Sequence changes in an antibody Fv modelled against a RelE/StbE family toxin

The target is a type II toxin-antitoxin system mRNA interferase toxin of the RelE/StbE family, from Candidatus Collierbacteria.

Target sequence: MEIEYPKRFLKAVRNLPLSEQLLLSQKIEIFKNNPQDPKLKTHQLTGKLKHIHSFSLTHSKRVLFVINDSKYIFIAVGSHDQVYR

Starting Fv, with heavy chain (HC) and light chain (LC) each numbered sequentially: VH: EVQLVESGGGLVQPGGSLRLSCAASGFTIGEDYIHWVRQSPGKGLEWVARIVPIDDDIRYADSVKGRFTISADTSKNTAYLQMNSLRAEDTAIYYCSRQKIIKYFALDYWGQGTLVTVSS VL: DIQMTQSPILLSASVGDRVTITCRASQDISLLLAWYQQRTNGSPRLLIYSASNLYSGVPSRFSGSRSGTDFTLTISSLQPEDEADYYCQQFNSDRLTFGAGTKVEIK

The two are predicted to dock like this:
């Protein structure tokens, strides 16, 4: 499985609390095993954003990603308001 | 092959200055953390400073804040540690090391070190 | 700052022995702990990251574990090349701190 981390995504990760950065690294390992693992609560967005998928980071924060030619591209991380703007 | 090579160490009198370089090869500095860590017989391993080169996100240990300046030149793939107002307790081997964001919470590559001796 | 208390300071063992080194954090650091090996005249080398994950290229005889704020590095069968100093290091703050080290000697 191939995952890409654009520079903008990496900058957002650095702005997370360290506890959430650790949680992200753990969730990414789960994601590599199975993107649909129940612990991730992965779902596809709707409407104009239907090409975007999301998985849970914390109670209040999510990771957004797209799928392109068998690659997963992680495009955003943060609270609902931060990631859906 | 990933390598970090430190240079610029030497003998300097108290109050003097030195500039250390950390030349990276096998990867491009930018998004990952570059750290300076020093080692002395009396204090063991002690973290000094780190930078995220692409946006100059910098942190210092209290023992060096105001005296040392970490920087990076991405065009030369090199990080630097400017050391001013040197003290005897700054005598150590200085390592640079890398911490990859997301993948590891660890210093996964270390250079060979460069010796700084602060003595009258 | 987070203090890392490492024990023992010196450990003498024979080839084939099971060796354990402990590191205690002064506060909760979650899994944000790494273990390093440093041979005589060498630089530190990463062994274990995130408390229990074996770094690529490190022999499988090395392992790490956590119980609360207590962390353990284990060498299941000591080899001659394992004679070195071992350090733990926390990443739970921007101000990284290391244990004082454990010297492992071969009898």
């Amino acid at each position: 499985m191939e995952i890409e981390y654009p520079k903008r995504f990496l900058k957002a990760v650095r702005n997370l609390p360290l506890s959430e950065q650790l949680l992200l690294s753990q969730k990414i390992e789960i994601f590599k095993n199975n993107p649909q693992d129940p612990k991730l609560k992965t779902h596809q967005l709707t409407g104009k954003l239907k090409h975007i998928h999301s998985f849970s980071l914390t109670h209040s924060k999510r990771v957004l990603f797209v799928i392109n030619d068998s690659k997963y591209i992680f495009i955003a991380v943060g609270s609902h308001d931060q990631v859906y703007r | 092959e990933v390598q970090l090579v430190e240079s610029g160490g030497g003998l300097v009198q108290p109050g003097g200055s030195l500039r250390l370089s950390c030349a990276a090869s096998g990867f491009t500095i930018g998004e990952d953390y570059i750290h300076w860590v020093r080692q002395s017989p009396g204090k063991g391993l002690e973290w000094v400073a780190r930078i995220v080169p692409i946006d100059d996100d910098i942190r210092y240990a209290d023992s060096v804040k105001g005296r040392f300046t970490i920087s990076a030149d991405t065009s030369k793939n090199t990080a630097y540690l400017q050391m001013n107002s040197l003290r005897a307790e700054d005598t150590a081997i200085y390592y640079c090391s890398r911490q990859k964001i997301i993948k590891y919470f660890a210093l996964d590559y270390w250079g060979q070190g460069t010796l700084v001796t602060v003595s009258s | 700052d987070i203090q890392m208390t490492q024990s023992p300071i010196l450990l003498s063992a024979s080839v084939g022995d099971r060796v354990t080194i402990t590191c205690r954090a002064s506060q909760d650091i979650s899994l944000l702990l790494a273990w390093y090996q440093q041979r005589t005249n060498g630089s530190p080398r990463l062994l274990i990251y995130s408390a229990s994950n074996l770094y690529s290229g490190v022999p499988s005889r090395f392992s790490g574990s956590r119980s609360g704020t207590d962390f353990t590095l284990t060498i299941s069968s000591l080899q001659p090349e394992d004679e070195a100093d071992y350090y733990c290091q926390q990443f739970n703050s921007d101000r990284l701190t290391f244990g004082a080290g454990t010297k492992v000697e071969i009898k």

All structures and effects on binding described here are computed predictions, not laboratory measurements.

The first mutant changes LC asparagine 92 to tyrosine, where the asparagine only grazes target Leu18. It ranks worse than the starting design, which remains the parent, meaning the best design so far. The mutant cannot be placed reliably on the target, so no contacts explain the loss.

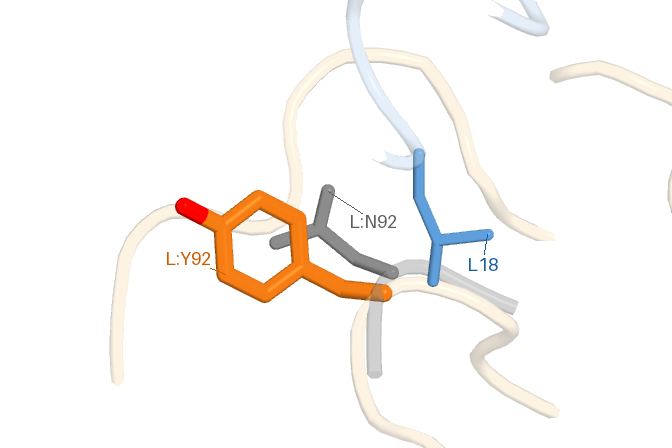
LC asparagine 92 to tyrosine is shown near target Leu18, with the old side chain gray, the new one orange and the target blue. Here and below, any dashes link polar atoms that lie close in one sampled model; the description keeps to bonds found in a majority of the models.

Changing LC leucine 32 to glutamate replaces a side chain that rests against target Leu22. Predicted binding is much weaker, and the pose is uncertain. A likely reason is that a carboxylate gives up water beside a leucine and receives no polar partner in return.

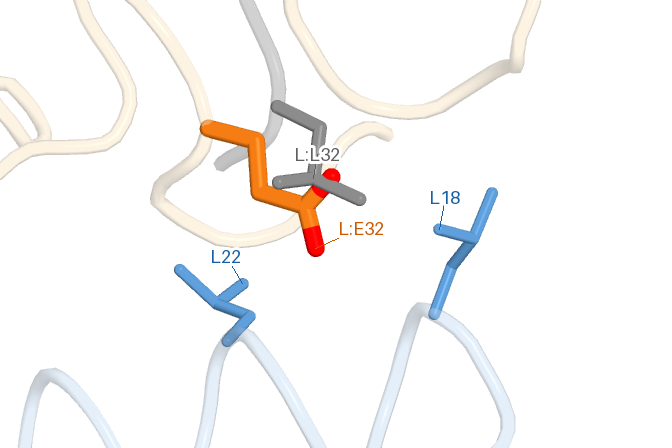
LC leucine 32 to glutamate is shown with target Leu18 and Leu22.

The next mutant changes HC tyrosine 33 to aspartate, removing a ring that lies against target Arg14. The predicted effect is strongly negative, with no dependable pose. Although aspartate complements arginine in charge, it may be too short to replace the broad contact of the ring.

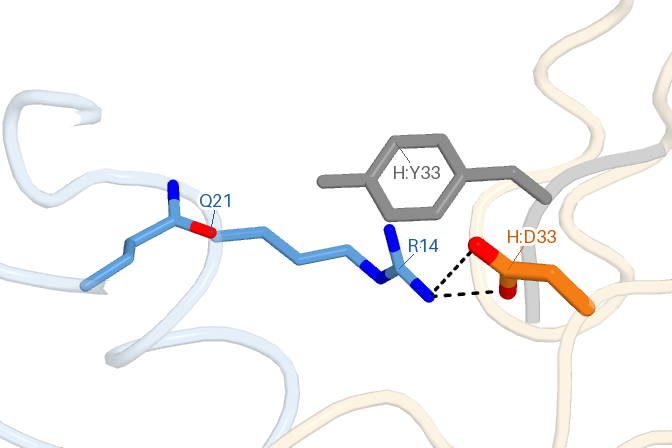
HC tyrosine 33 to aspartate is shown with target Arg14 and Gln21.

Three HC changes then come together: glutamate 31 to tyrosine, isoleucine 102 to tyrosine and phenylalanine 105 to valine. In the parent, HC Glu31 touches target Lys7 and Leu10 and has a backbone hydrogen bond with Arg14. HC Ile102 meets target Tyr5, Leu10 and Val13, while HC Phe105 covers target Gln21 and Leu22. The mutant ranks far lower. Its placement is unresolved; enlarging one hydrophobic contact residue while shrinking another may spoil the fit, but no single change can be blamed.

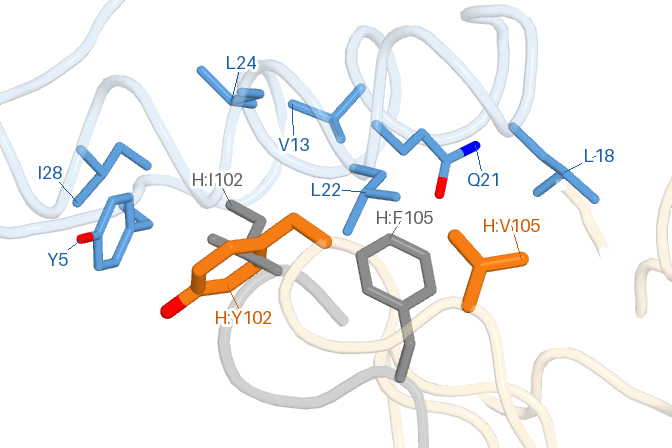
HC isoleucine 102 to tyrosine and phenylalanine 105 to valine appear with target Tyr5, Val13, Leu18, Gln21, Leu22, Leu24 and Ile28.

Another mutant pairs HC glutamate 31 to tyrosine with HC phenylalanine 105 to asparagine, altering the contacts around target Leu10 and Leu22, respectively. Predicted binding is greatly reduced, and no reliable complex emerges. A small amide probably covers target Leu22 poorly, though the tyrosine could also be responsible.

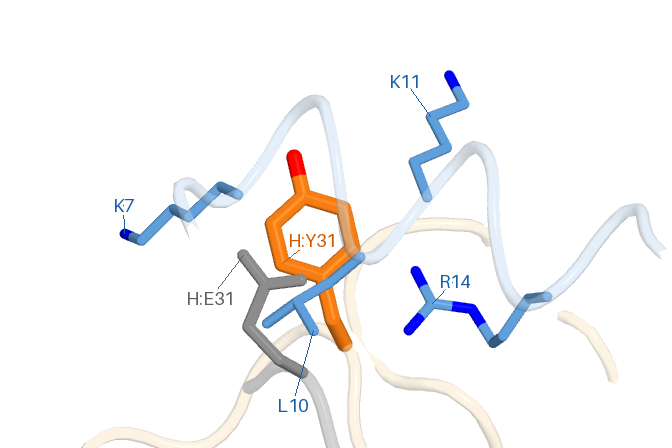
HC glutamate 31 to tyrosine appears with target Lys7, Leu10, Lys11 and Arg14.

Changing LC leucine 32 to isoleucine revisits the contact with target Leu22. Predicted binding is essentially unchanged, and the parent is kept. The isoleucine touches both target Leu18 and Leu22. Set beside the glutamate result, this suggests that nonpolar character matters more here than exact branching.

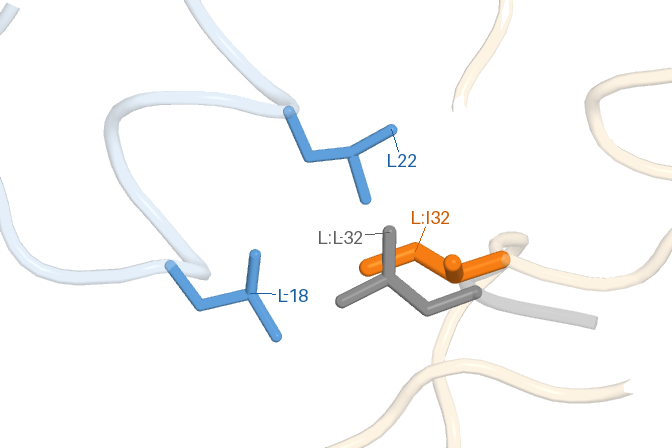
LC leucine 32 to isoleucine appears with target Leu18 and Leu22.

The next mutant combines HC isoleucine 101 to aspartate, HC phenylalanine 105 to histidine and LC serine 30 to leucine. HC Ile101 sits against target Leu10, Val13 and Arg14, HC Phe105 covers target Gln21 and Leu22, and LC Ser30 brushes that same Leu22. The combination ranks far worse and yields no trustworthy pose. Making two hydrophobic contact residues polar is a plausible cause, although the three changes are not separated.

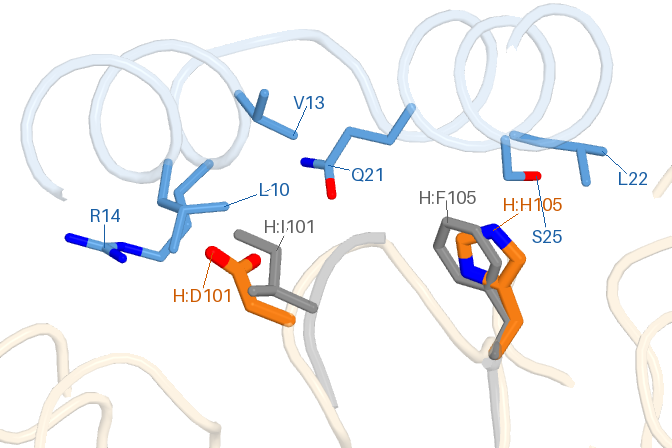
HC phenylalanine 105 to histidine and isoleucine 101 to aspartate are overlaid on the parent's pose, with target Leu10, Val13, Arg14, Gln21, Leu22 and Ser25.

LC leucine 31 to histidine is then paired with LC serine 93 to leucine. The original leucine contacts target Leu22, and the serine just reaches target Leu18. The predicted effect is negative. With the pose in doubt, loss of nonpolar contact at target Leu22 is only a possible explanation.

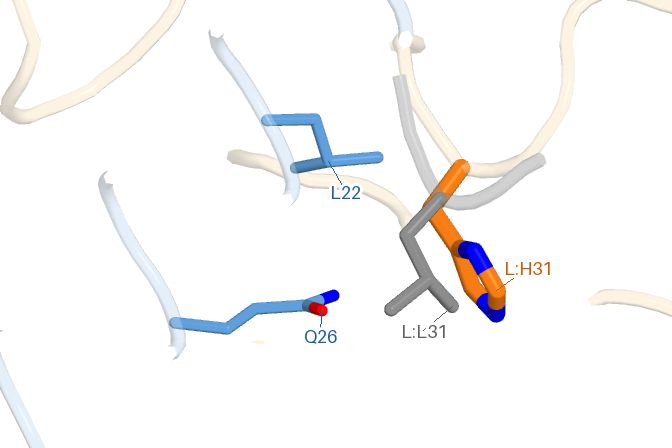
LC leucine 31 to histidine is drawn with target Leu22 and Gln26.

A triple mutant carries HC glutamate 31 to phenylalanine, HC isoleucine 102 to valine and LC serine 93 to methionine. Both original HC residues touch target Leu10 and its surroundings, while the serine lies at the edge of target Leu18. Predicted binding is far weaker, with no settled pose. Every mutant that puts a ring at HC position 31 has fared badly, which casts suspicion on that change without isolating it.

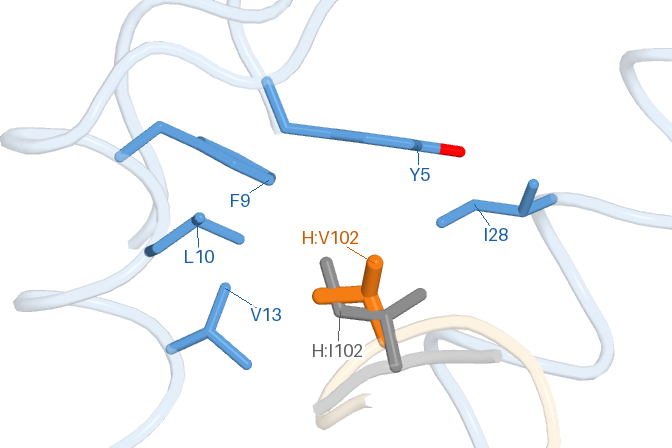
HC isoleucine 102 to valine is drawn with target Tyr5, Phe9, Leu10, Val13 and Ile28.

Changing LC asparagine 92 to glutamine lengthens the amide side chain that skims target Leu18. This mutant ranks lower, and its contacts cannot be assigned. Since tyrosine also loses here, the asparagine may support the loop's shape or occupy a space too small for either replacement.

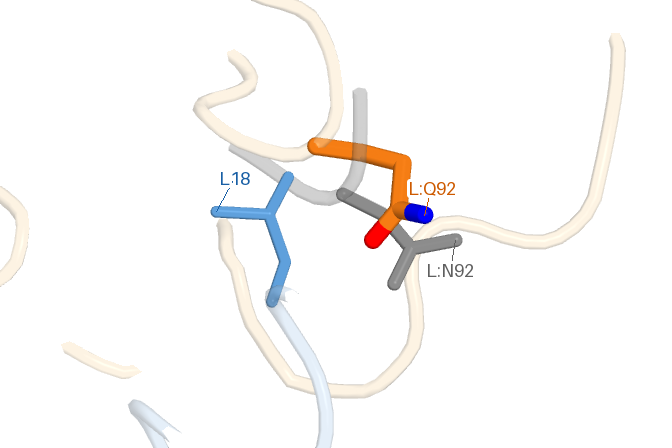
LC asparagine 92 to glutamine is drawn with target Leu18.

HC glutamate 31 to tyrosine next accompanies HC phenylalanine 105 to tyrosine and LC asparagine 92 to isoleucine. These positions face target Leu10, Leu22 and Leu18, respectively. Predicted binding is sharply reduced. The geometry is uncertain, and because all three positions figure in earlier losses, the cause remains open.

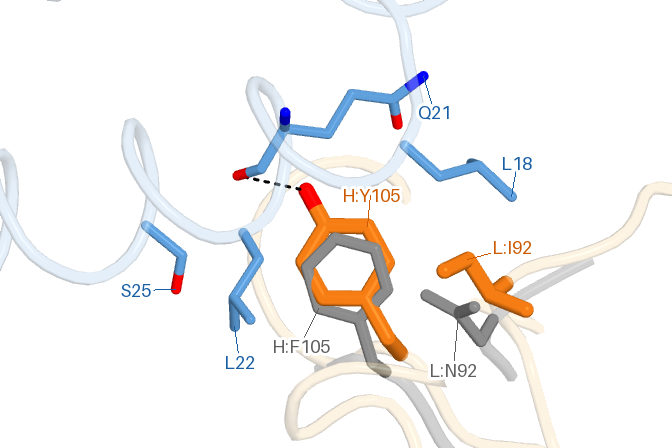
HC phenylalanine 105 to tyrosine and LC asparagine 92 to isoleucine are shown with target Leu18, Gln21, Leu22 and Ser25.

The following mutant changes HC glycine 30 to aspartate and LC asparagine 53 to arginine. Neither original residue touches the target consistently. It ranks far better and becomes the parent. HC Asp30 forms a salt bridge with target Lys7, and LC Arg53 forms one with target Glu29. Elsewhere, HC Tyr33 gains a hydrogen bond to target Arg14 and HC Ile54 reaches target Lys11, although HC Arg50 now lies near the similarly charged target Arg14. The pair probably helps by adding complementary charges on either side of an intact hydrophobic center, but the share of each change is unknown.

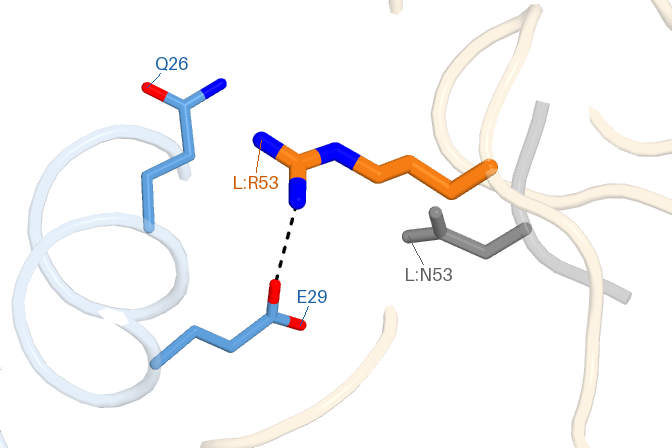
LC asparagine 53 to arginine is shown with target Gln26 and Glu29.

On this parent, LC serine 50 to glutamine replaces a residue in marginal contact with target Leu22. Predicted binding is improved, and the change is carried forward. LC Gln50 lies against target Leu22 and hydrogen bonds to Ser25. Its extra length appears to close a gap, supplying both carbon surface for the leucine and an amide for the serine.

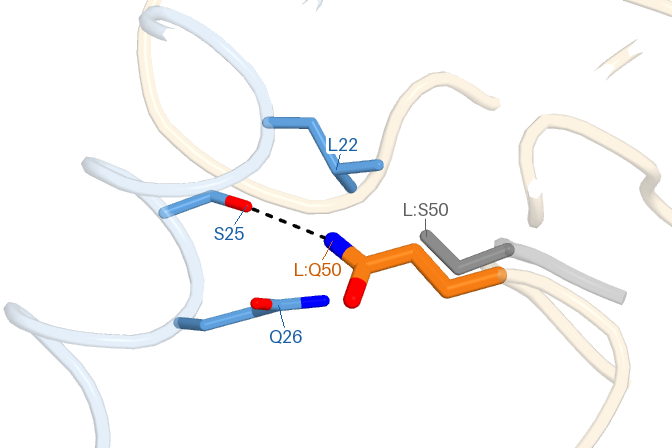
LC serine 50 to glutamine is shown with target Leu22, Ser25 and Gln26.

Three HC changes follow: isoleucine 54 to valine, lysine 100 to proline and lysine 103 to glutamate. HC Ile54 contacts target Lys7, Leu10 and Lys11, whereas HC Lys100 has no stable target partner. HC Lys103 forms a salt bridge with target Glu29 but sits near the positive target Lys32. The mutant ranks worse and is set aside. HC Glu103 pairs with target Lys32, and HC Ile102 gains a backbone hydrogen bond with target Ser25. However, HC Val54 merely grazes target Arg14, HC Tyr33 loses its hydrogen bond to that arginine, and HC Ile101 leaves target Val13. The proline, itself without steady contact, may distort the loop, and the shorter valine may add to the loss.

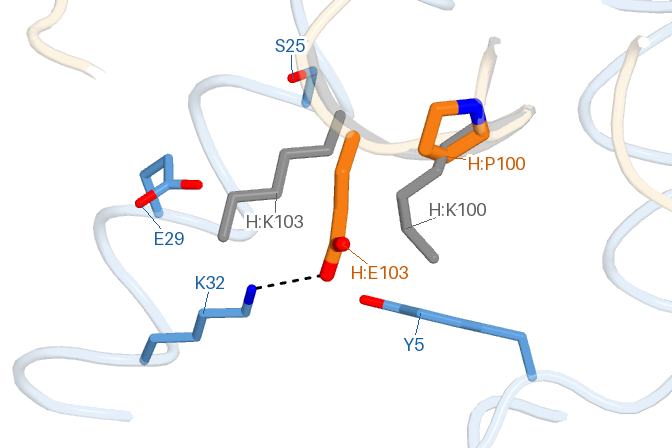
HC lysine 103 to glutamate and lysine 100 to proline appear with target Tyr5, Ser25, Glu29 and Lys32.

Another HC mutant combines glutamine 99 to arginine, isoleucine 102 to valine and lysine 103 to glutamate. The glutamine makes no lasting target contact, the isoleucine meets target Tyr5, Leu10 and Val13, and the lysine lies by target Glu29 and Lys32. The predicted effect is positive, and all three changes enter the parent. HC Arg99 only brushes target Gln21, while HC Val102 exchanges target Leu10 for Leu24. HC Glu103 forms a salt bridge with target Lys32 and both rests on and hydrogen bonds to Tyr5. In addition, HC Phe105 reaches target Ser25, LC Tyr49 hydrogen bonds to target Glu29, and LC Arg53 lies against that glutamate. Turning repulsion into attraction at target Lys32 plausibly helps, but the preceding mutant has the same glutamate, so the accompanying changes evidently matter.

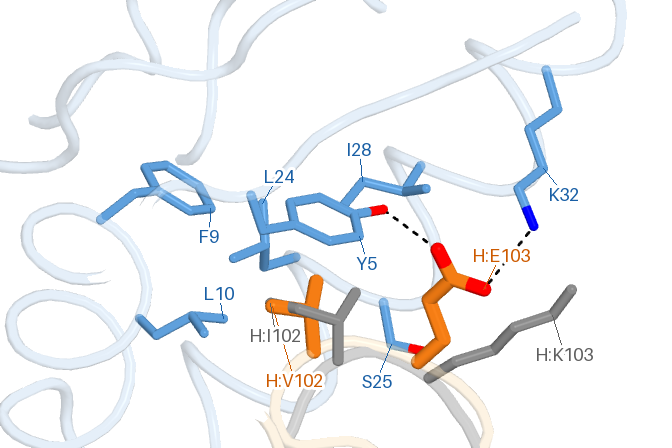
HC isoleucine 102 to valine and lysine 103 to glutamate appear with target Tyr5, Phe9, Leu10, Leu24, Ser25, Ile28 and Lys32.

Changing HC phenylalanine 105 to arginine replaces a ring that now spans target Leu18, Gln21, Leu22 and Ser25. Predicted binding is weaker, so the phenylalanine stays. The arginine keeps none of those contacts and lies near target Lys32. Lost hydrophobic packing and charge repulsion probably both contribute.

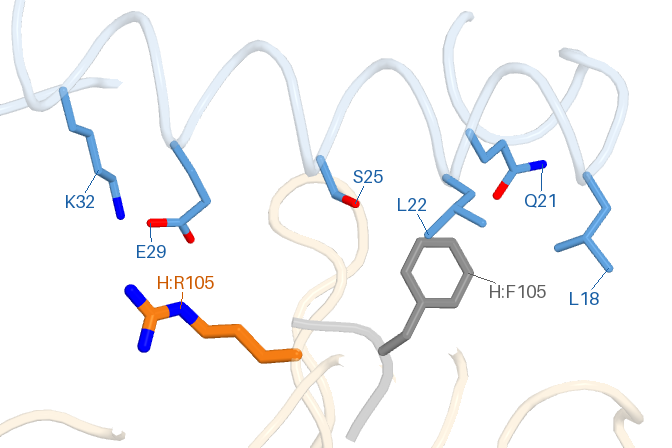
HC phenylalanine 105 to arginine appears with target Leu18, Gln21, Leu22, Ser25, Glu29 and Lys32.

HC threonine 28 to serine is then paired with HC isoleucine 54 to valine. The threonine has no persistent target contact, and the isoleucine touches target Lys7, Leu10 and Lys11. The mutant ranks about level with the parent and is not adopted. HC Val54 retains target Lys7 and Lys11, HC Asp55 settles against target Arg14, and LC Arg53 regains its salt bridge with target Glu29. Valine therefore seems tolerable here, making the proline a likelier cause of the earlier loss, although the parents differ.

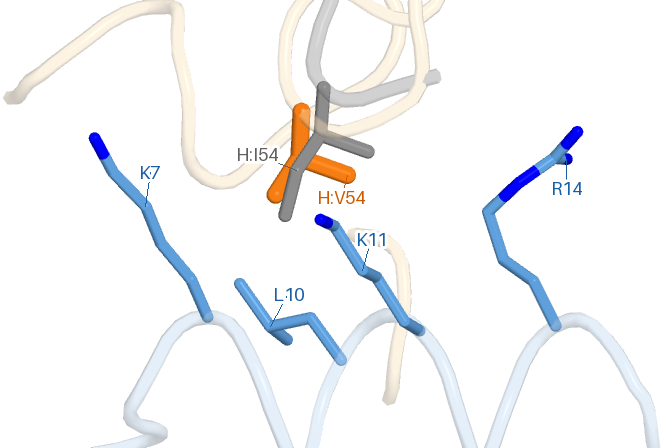
HC isoleucine 54 to valine is drawn with target Lys7, Leu10, Lys11 and Arg14.

An LC mutant combines leucine 32 to methionine with tyrosine 49 to arginine. The leucine contacts target Leu18 and Leu22, and the tyrosine, a framework residue, hydrogen bonds to target Glu29. Predicted binding is reduced, and the parent stands. LC Met32 keeps both leucine contacts, LC Arg49 and Arg53 each form a salt bridge with target Glu29, and HC Glu103 gains a backbone hydrogen bond with target Ser25. Meanwhile, HC Val102 loses target Leu24 and HC Phe105 loses target Ser25. Two arginines sharing one glutamate may not repay the lost packing.

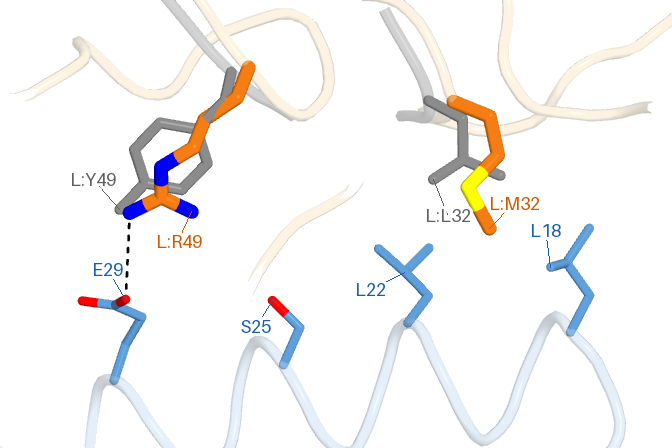
LC leucine 32 to methionine and tyrosine 49 to arginine are drawn with target Leu18, Leu22, Ser25 and Glu29.

The best design overall differs from the start by HC Asp30, Arg99, Val102 and Glu103 and LC Gln50 and Arg53. It ranks far higher than the starting Fv, and its interface is predicted with confidence.

Final sequence: VH: EVQLVESGGGLVQPGGSLRLSCAASGFTIDEDYIHWVRQSPGKGLEWVARIVPIDDDIRYADSVKGRFTISADTSKNTAYLQMNSLRAEDTAIYYCSRRKIVEYFALDYWGQGTLVTVSS VL: DIQMTQSPILLSASVGDRVTITCRASQDISLLLAWYQQRTNGSPRLLIYQASRLYSGVPSRFSGSRSGTDFTLTISSLQPEDEADYYCQQFNSDRLTFGAGTKVEIK

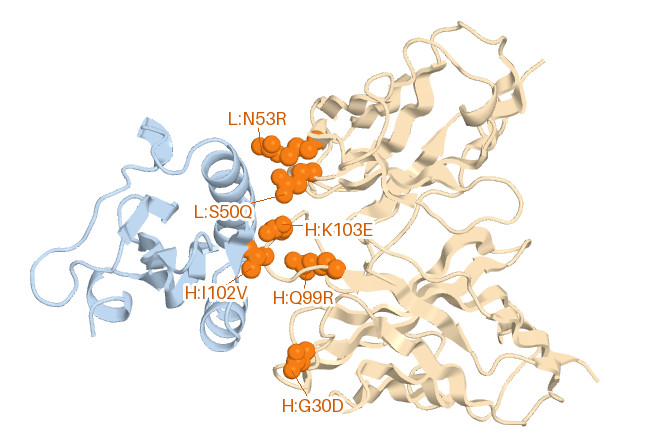
The whole final complex is shown with the target pale blue, the binder pale orange and side chains that differ from the start as orange spheres.

Against this target, the predictions favor a hydrophobic center bordered by matched charges. Aliphatic side chains at HC positions 101 and 102 cover target Tyr5, Leu10, Val13 and Leu24. HC Phe105 and a leucine or isoleucine at LC position 32 cover target Leu18 and Leu22, with LC Gln50 extending the contact to a hydrogen bond at target Ser25. Target Arg14 is held by the ring of HC Tyr33, nonpolar HC Val52 and acidic HC Asp55 and Asp57, while a branched nonpolar residue at HC position 54 meets target Lys7 and Lys11.

At the border, the favored design places acids at HC positions 30 and 103, opposite target Lys7 and Lys32, and sets LC Tyr49 and Arg53 against target Glu29. The predictions disfavor glutamate at LC position 32, arginine at HC position 105, aspartate in place of HC Tyr33 and larger residues in place of LC Asn92. On the less certain evidence of combined changes, they also disfavor aromatic residues at HC position 31, proline at HC position 100 and a second arginine beside target Glu29.